Nanobody binding to a bacterial DUF2958 domain-containing protein

The starting design was a 124-residue nanobody (VHH) that lay against loops, strands and a helix of its target, a bacterial DUF2958 domain-containing protein. All structures and binding outcomes here came from computer prediction, and none was measured in an assay.

Target sequence: MAKLPALGSTSEIRDPIVQVKWFTPDSNWTWWVIEYDPESHIGYGLVHGLEQEFGTFYLDEVEEIRGSLGLPVERDLQFDPQPVSQVMNRA

Starting nanobody: QVQLQESGGGLVQAGGSLRLSCAASGRTDSLNIMGWFRQAPGKEREFVAAVYVLFGMTYYADSVKGRFTISRDNAKNTVFLQMNSLKPEDTAVYYCAGSVSRHDPPVPEKYNYWGKGTQVTVSS

The two are predicted to dock like this:
Amino acid sequence: MAKLPALGSTSEIRDPIVQVKWFTPDSNWTWWVIEYDPESHIGYGLVHGLEQEFGTFYLDEVEEIRGSLGLPVERDLQFDPQPVSQVMNRA
Amino acid sequence: QVQLQESGGGLVQAGGSLRLSCAASGRTDSLNIMGWFRQAPGKEREFVAAVYVLFGMTYYADSVKGRFTISRDNAKNTVFLQMNSLKPEDTAVYYCAGSVSRHDPPVPEKYNYWGKGTQVTVSS
Repeated sequence: MAKLPALGSTSEIRDPIVQVKWFTPDSNWTWWVIEYDPESHIGYGLVHGLEQEFGTFYLDEVEEIRGSLGLPVERDLQFDPQPVSQVMNRA
Repeated sequence: QVQLQESGGGLVQAGGSLRLSCAASGRTDSLNIMGWFRQAPGKEREFVAAVYVLFGMTYYADSVKGRFTISRDNAKNTVFLQMNSLKPEDTAVYYCAGSVSRHDPPVPEKYNYWGKGTQVTVSS
């Protein structure tokens, strides 16, 4: 999570770049991470679950989530950074 | 650099409906969020609803959820608030607001531009 845009730094960009994707392999939740603060462990991005919302999240809590088979959240290592508009139809 | 103009306010009986409009002009391509706030006499300004200009996602205060619908006309930079099942408690001046930030839609301090407001009065 190093070298991501700081919290708030993309706030005025209309269609910011998603830097990292985290997902539940045994559920349907996705975190499209745009900004991250390595000191507070707070991320900001587009979160898809029951609905799709922009919001902040505490990464330590995300890392403790387990889906229906007990699997942890995973980082998508194949994900290339891209605008939010390009990911919104994949949820 | 952005001007907001509300219209559609008025007097309506409880249980009735009213549709507010907010036309944005100027450098509207800087706006990420447009929303509605309201203020009743002697009360603080409160969040009603917001919409993300590019993405269309909407947010509502709990007090209006299910009764009010925010929408926008992408072609004209106009935002609407459809207010149904109106109650006397909805009586307030309604303000259109615009923000250059994508963060914190319910927070009035994040909004850069405000309309002059339109009065909505709901009689019992």

Numbering is sequential along each chain and follows no antibody scheme. In CDR1, the backbones of D29 and L31 hydrogen-bonded to target R14. In CDR2, Y52, F55, M57 and Y59 gathered around target F54, L54 lay against target R14 and D15, and F55 reached the target helix at V84, S85 and M88. In CDR3, V100, R102 and H103 met the target loop running from T10 to P16, with R102 and H103 also touching target Y44. Each candidate was built from and compared with the incumbent, the best design up to that point.

With R102Y in CDR3, the target was predicted to be held more tightly. The arginine had hydrogen-bonded to target T10 and Y44 and to the backbones of T10 and I13. Tyrosine kept a hydrogen bond to T10, the main-chain bond with S11 and contact with S11 and P16, while also resting against T10, Y44 and F54 of the target. Binder S101 came into contact with target S11 too. A rigid ring probably suited this proline- and aromatic-lined site better than a flexible, charged chain. This candidate became the incumbent.

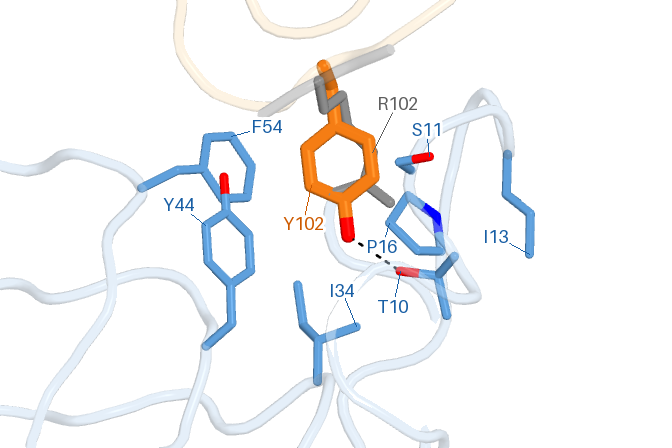
R102Y beside target T10, S11, P16, Y44 and F54, with the old side chain gray, the new one orange and target residues blue. These views use one predicted model apiece and draw its polar contacts as dashes; only those that persist from model to model count as bonds in the text.

The Y102M candidate was computed to bind far more loosely than the incumbent. Methionine still touched target S11 and F54, and its backbone bonded to S11 and Y44, but the packing against T10, P16 and Y44 and the hydrogen bond to T10 were gone. Binder S101 lost its packing on the target, and a new hydrogen bond from binder N32 to target R14 did not compensate. Hydrophobicity alone seemed insufficient here, and Y102 stayed.

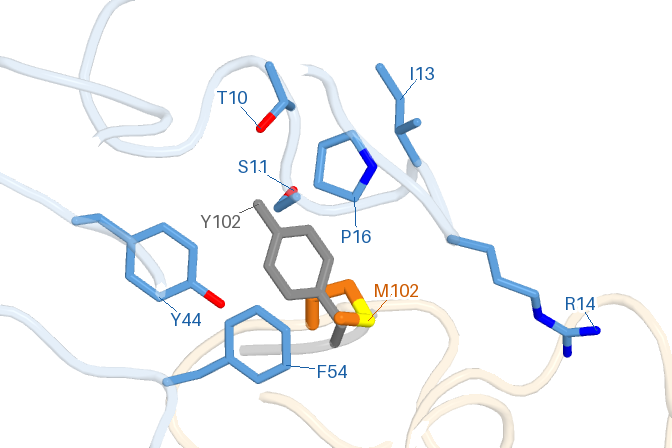
Y102M with target T10, S11, R14, P16, Y44 and F54.

When S30T in CDR1 was modeled, it appeared to leave binding about the same. Serine and threonine both only grazed target R14, so the added methyl group presumably had little to engage. The change was not kept.

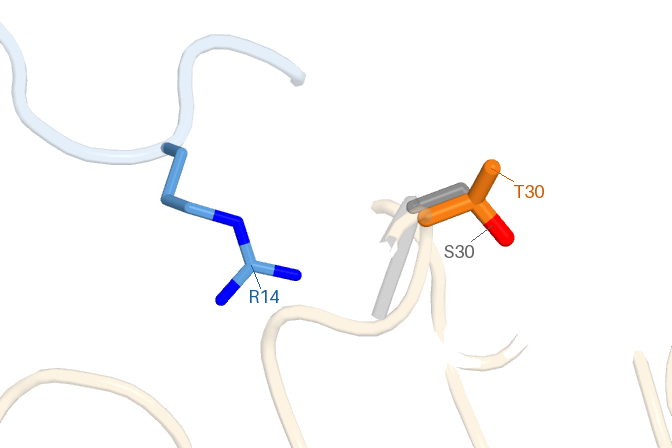
S30T next to target R14.

The binder with D29F, Y59L and S101Y, one change in each CDR, was a far weaker predicted hit than the incumbent. It could not be placed reliably on the target. Beforehand, the D29 backbone had bonded to target R14, Y59 had touched target E53 and bonded to the backbone of F54, and S101 had bonded to the backbone of target S11. A large ring might have crowded the close approach at 101, but no change could be blamed individually. All three were dropped.

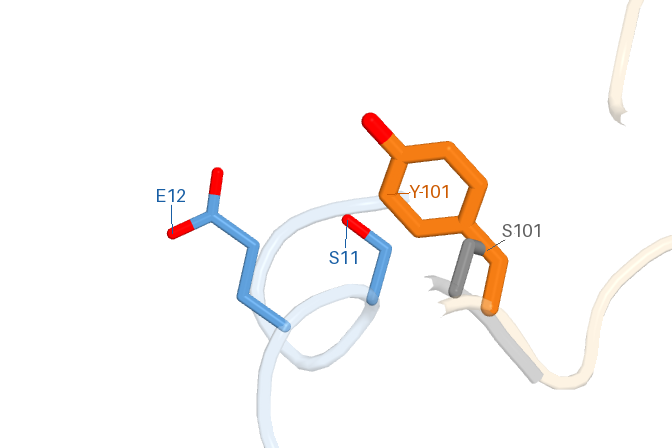
S101Y near target S11 and E12.

With Y102I in place, the predicted hold on the target was much weaker. Isoleucine kept the main-chain bond with target S11 and touched S11, P16 and Y44, but lost the contacts with T10 and F54. As with methionine, binder N32 gained a bond to target R14 while S101 lost its packing against S11. The short, branched side chain apparently could not span the site as tyrosine did, so the incumbent stood.

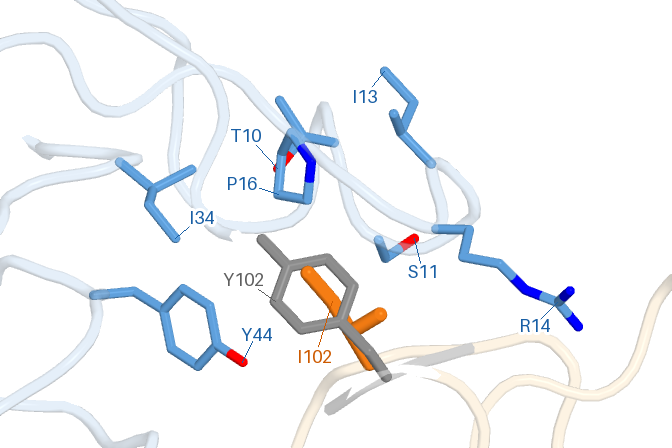
Y102I among target T10, S11, R14, P16 and Y44.

The F55W candidate, altered in CDR2, was predicted to bind more tightly than the incumbent. Phenylalanine had lain against target D15, F54, V84, S85 and M88. Tryptophan preserved the contacts with F54 and the helix, reached P16 and formed a hydrogen bond to D15. An indole offers a broad nonpolar face and an NH donor, which plausibly fitted a hydrophobic patch with an aspartate at its rim. W55 joined Y102 in the new incumbent.

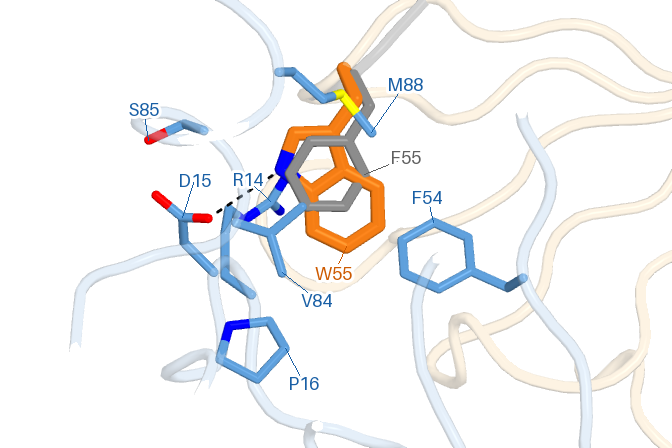
F55W with target D15, P16, F54, V84, S85 and M88.

In the model, H103D in CDR3 appeared to impair binding severely. In the incumbent, histidine rested against target S11 and Y44 and hydrogen-bonded to E35. The variant had no dependable placement, leaving its contacts unknown. Aspartate would have removed the ring and put a negative charge near the glutamate, and either could explain the loss. H103 was retained.

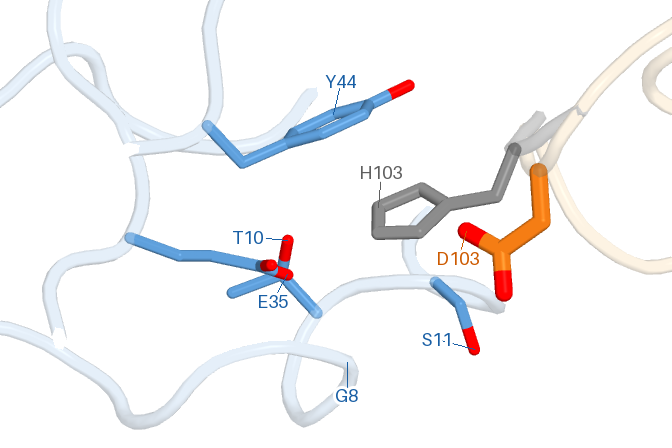
H103D laid onto the earlier design's pose, near target S11, E35 and Y44.

Carrying D29Y, Y52E and Y59N, the next binder was a much weaker predicted hit than the incumbent. Its position on the target was uncertain. The changes affected the residue whose backbone bonded to target R14 and both CDR2 tyrosines that met target F54. Replacing the Y52 ring with a charge beside that phenylalanine looked unfavorable, although its effect was never separated from the others. None was carried forward.

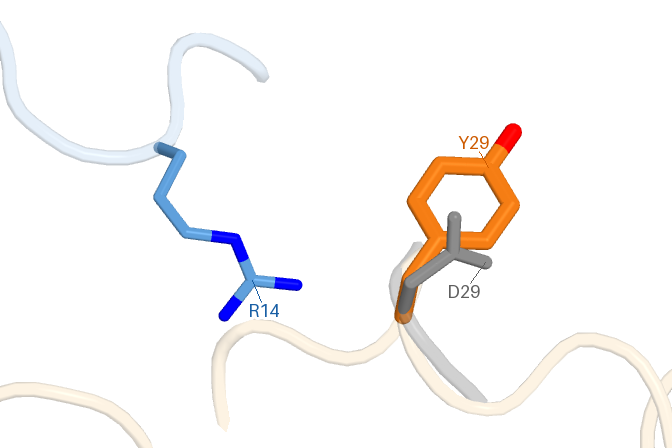
D29Y laid onto the earlier design's pose, beside target R14.

Were W55Y, Y102L and H103R adopted together, the prediction was that the target would be held far more weakly. Y55 still bonded to target D15 and added a bond to the backbone of R14, but lost P16. R103 kept the contacts with target S11 and Y44, adding a hydrogen bond to Y44 and a salt bridge with E35. L102 retained only the main-chain bond with target S11 and contact with P16, and binder S101 let go of S11. The new polar contacts did not rescue the combination, and the incumbent remained.

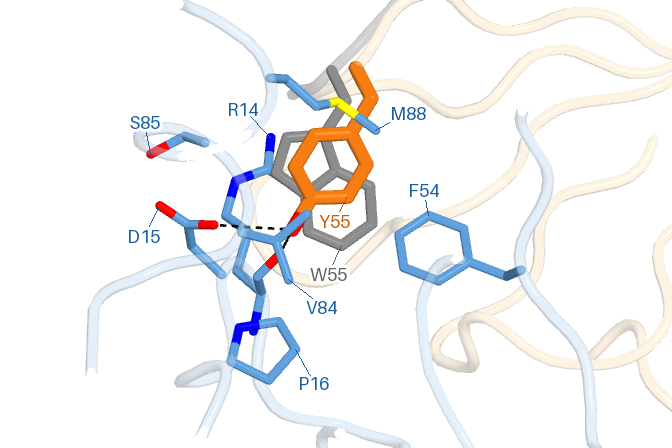
W55Y with target R14, D15, P16, F54, V84, S85 and M88.

Y102L on its own was likely far looser than the incumbent, according to the prediction. No reliable binding arrangement emerged. Like methionine and isoleucine, leucine lacked the ring and hydroxyl with which tyrosine could engage target T10, P16, Y44 and F54. This change might have been enough to account for the previous result, leaving the individual effects of W55Y and H103R unresolved. It was discarded.

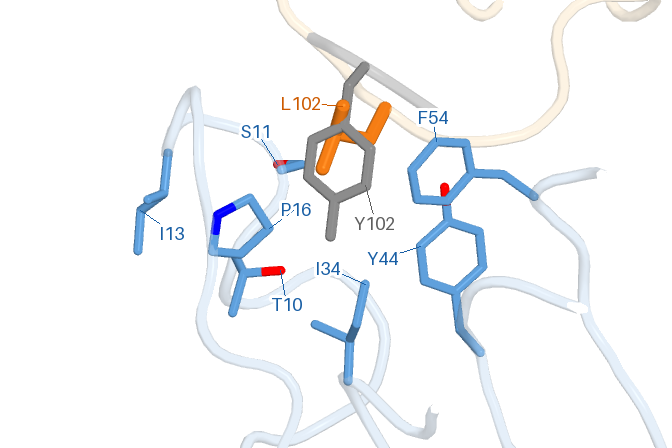
Y102L among target T10, S11, P16, Y44 and F54.

Modeling M57W in CDR2 pointed to a large loss of binding. Methionine had nestled against target L46, F54 and M88. Tryptophan kept L46 and M88 and reached Q52 and E53, but lost F54, while binder Y59 lost its own contacts with target E53 and F54. The rigid indole was probably too bulky for a space into which methionine could bend. M57 stayed.

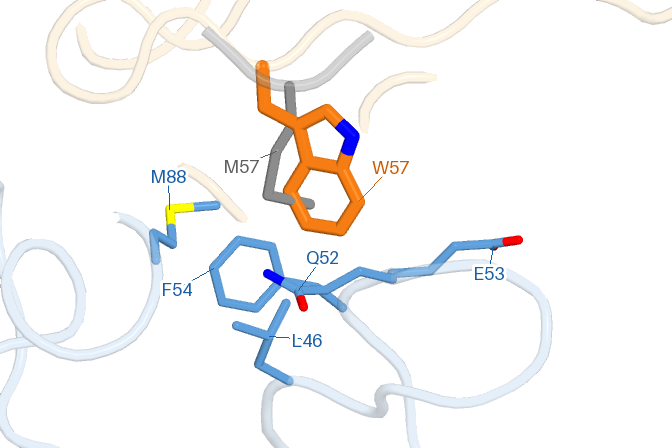
M57W with target L46, Q52, E53, F54 and M88.

The H103N binder was predicted to be a far weaker hit than the incumbent. It too lacked a trustworthy placement. Asparagine is neutral and can donate hydrogen bonds, so repulsion from target E35 could not be the whole explanation at this position. The histidine's shape and reach against target S11, Y44 and E35 probably mattered, and it was kept.

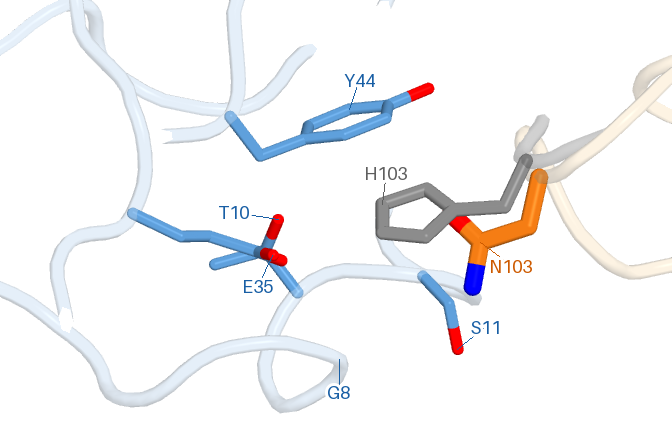
H103N laid onto the earlier design's pose, near target S11, E35 and Y44.

With S30T, now made alongside W55, the target was expected to be held about equally tightly. Either side chain again made only glancing contact with target R14, and serine remained.

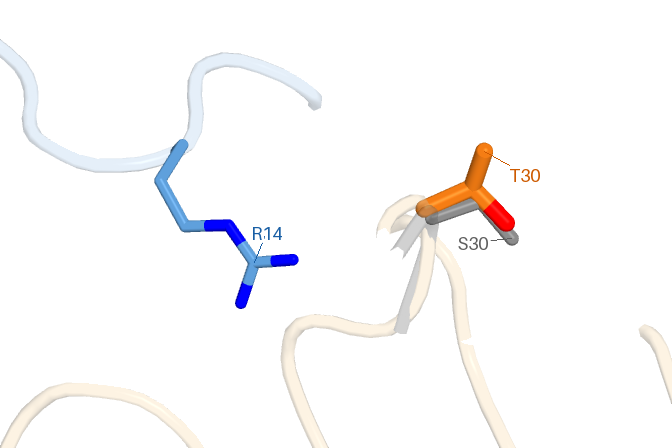
S30T beside target R14.

The candidate combining I33V, Y59K and P106G was predicted to bind more tightly than the incumbent. Binder positions 33 in CDR1 and 106 in CDR3 had no stable target contact before or after. K59 had none either, giving up the tyrosine's contact with target E53 and its bond to the backbone of F54. The contacts did not explain the gain. Altered loop conformations or a positive charge near target E53 were possibilities, but no single change could be credited. All three entered the incumbent.

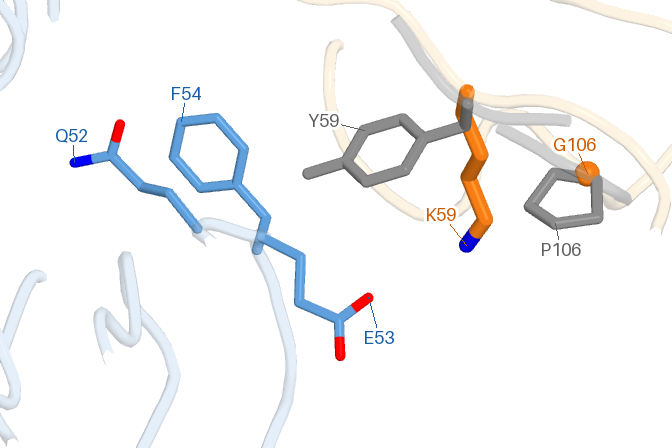
Y59K and P106G, shown with target Q52, E53 and F54.

As modeled, S30V appeared to leave binding essentially unaffected. Valine brushed target R14 just as serine had, suggesting that the hydroxyl contributed little at this edge of the interface. The change was not adopted.

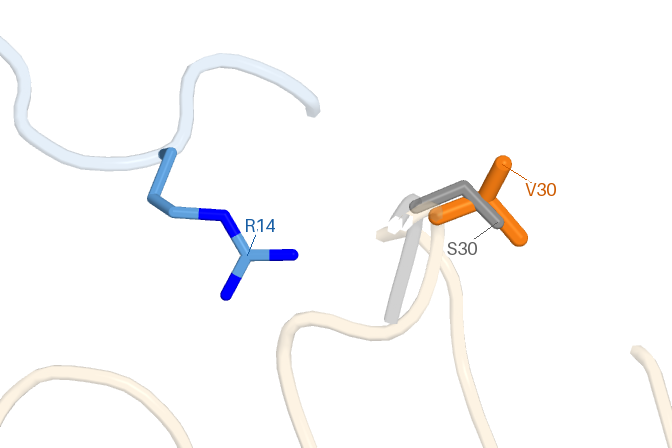
S30V next to target R14.

The binder bearing L54F, S101D and Y102F was a much weaker predicted hit than the incumbent. Its placement could not be established. Binder L54 had lain against target R14 and D15, S101 had bonded to the backbone of target S11, and Y102 had bonded to target T10. Aspartate at 101 would have brought a negative charge near target E12, and phenylalanine at 102 removed the hydroxyl. Because the changes came together, the need for that hydroxyl remained unproven. The incumbent stood.

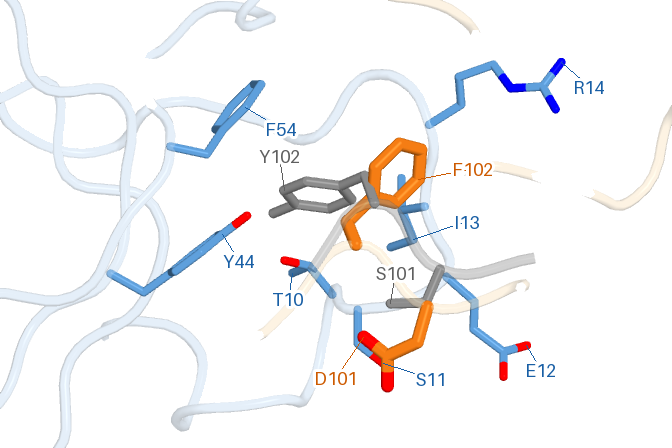
Y102F and S101D with target T10, S11, E12, Y44 and F54.

The best design overall carried I33V, F55W, Y59K, R102Y and P106G. It was predicted to bind far better than the starting nanobody, and its interface was modeled with confidence.

Final nanobody: QVQLQESGGGLVQAGGSLRLSCAASGRTDSLNVMGWFRQAPGKEREFVAAVYVLWGMTKYADSVKGRFTISRDNAKNTVFLQMNSLKPEDTAVYYCAGSVSYHDPGVPEKYNYWGKGTQVTVSS

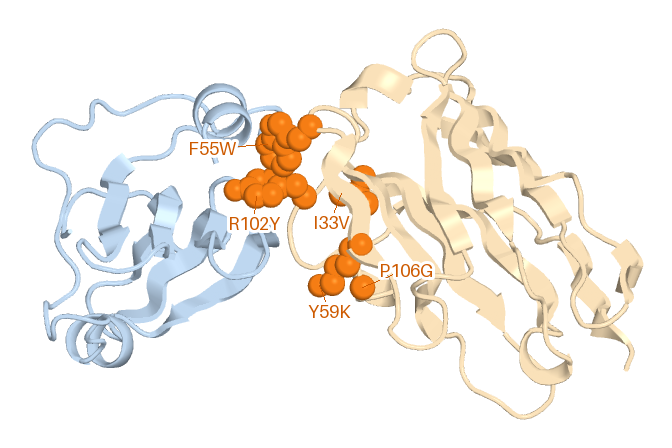
The final complex, with the target pale blue, the binder pale orange and side chains that differ from the start as orange spheres.

Taken together, the predictions favored large aromatics with hydrogen-bonding groups at two binder positions. Tyrosine at 102 linked target T10 and S11 to P16, Y44 and F54, and tryptophan at 55 covered target P16, F54 and the helix while bonding to D15. They also favored histidine at 103, beside target E35 and Y44, and flexible methionine at 57, against target L46, F54 and M88. Binder D29, L31, Y52, L54, V100 and S101 completed the interface, though none was tested alone. Position 30 accepted serine, threonine or valine, and Y59 was dispensable when changed together with positions 33 and 106. The predictions argued against aliphatic side chains at 102, aspartate or asparagine at 103, and the bulk of tryptophan at 57.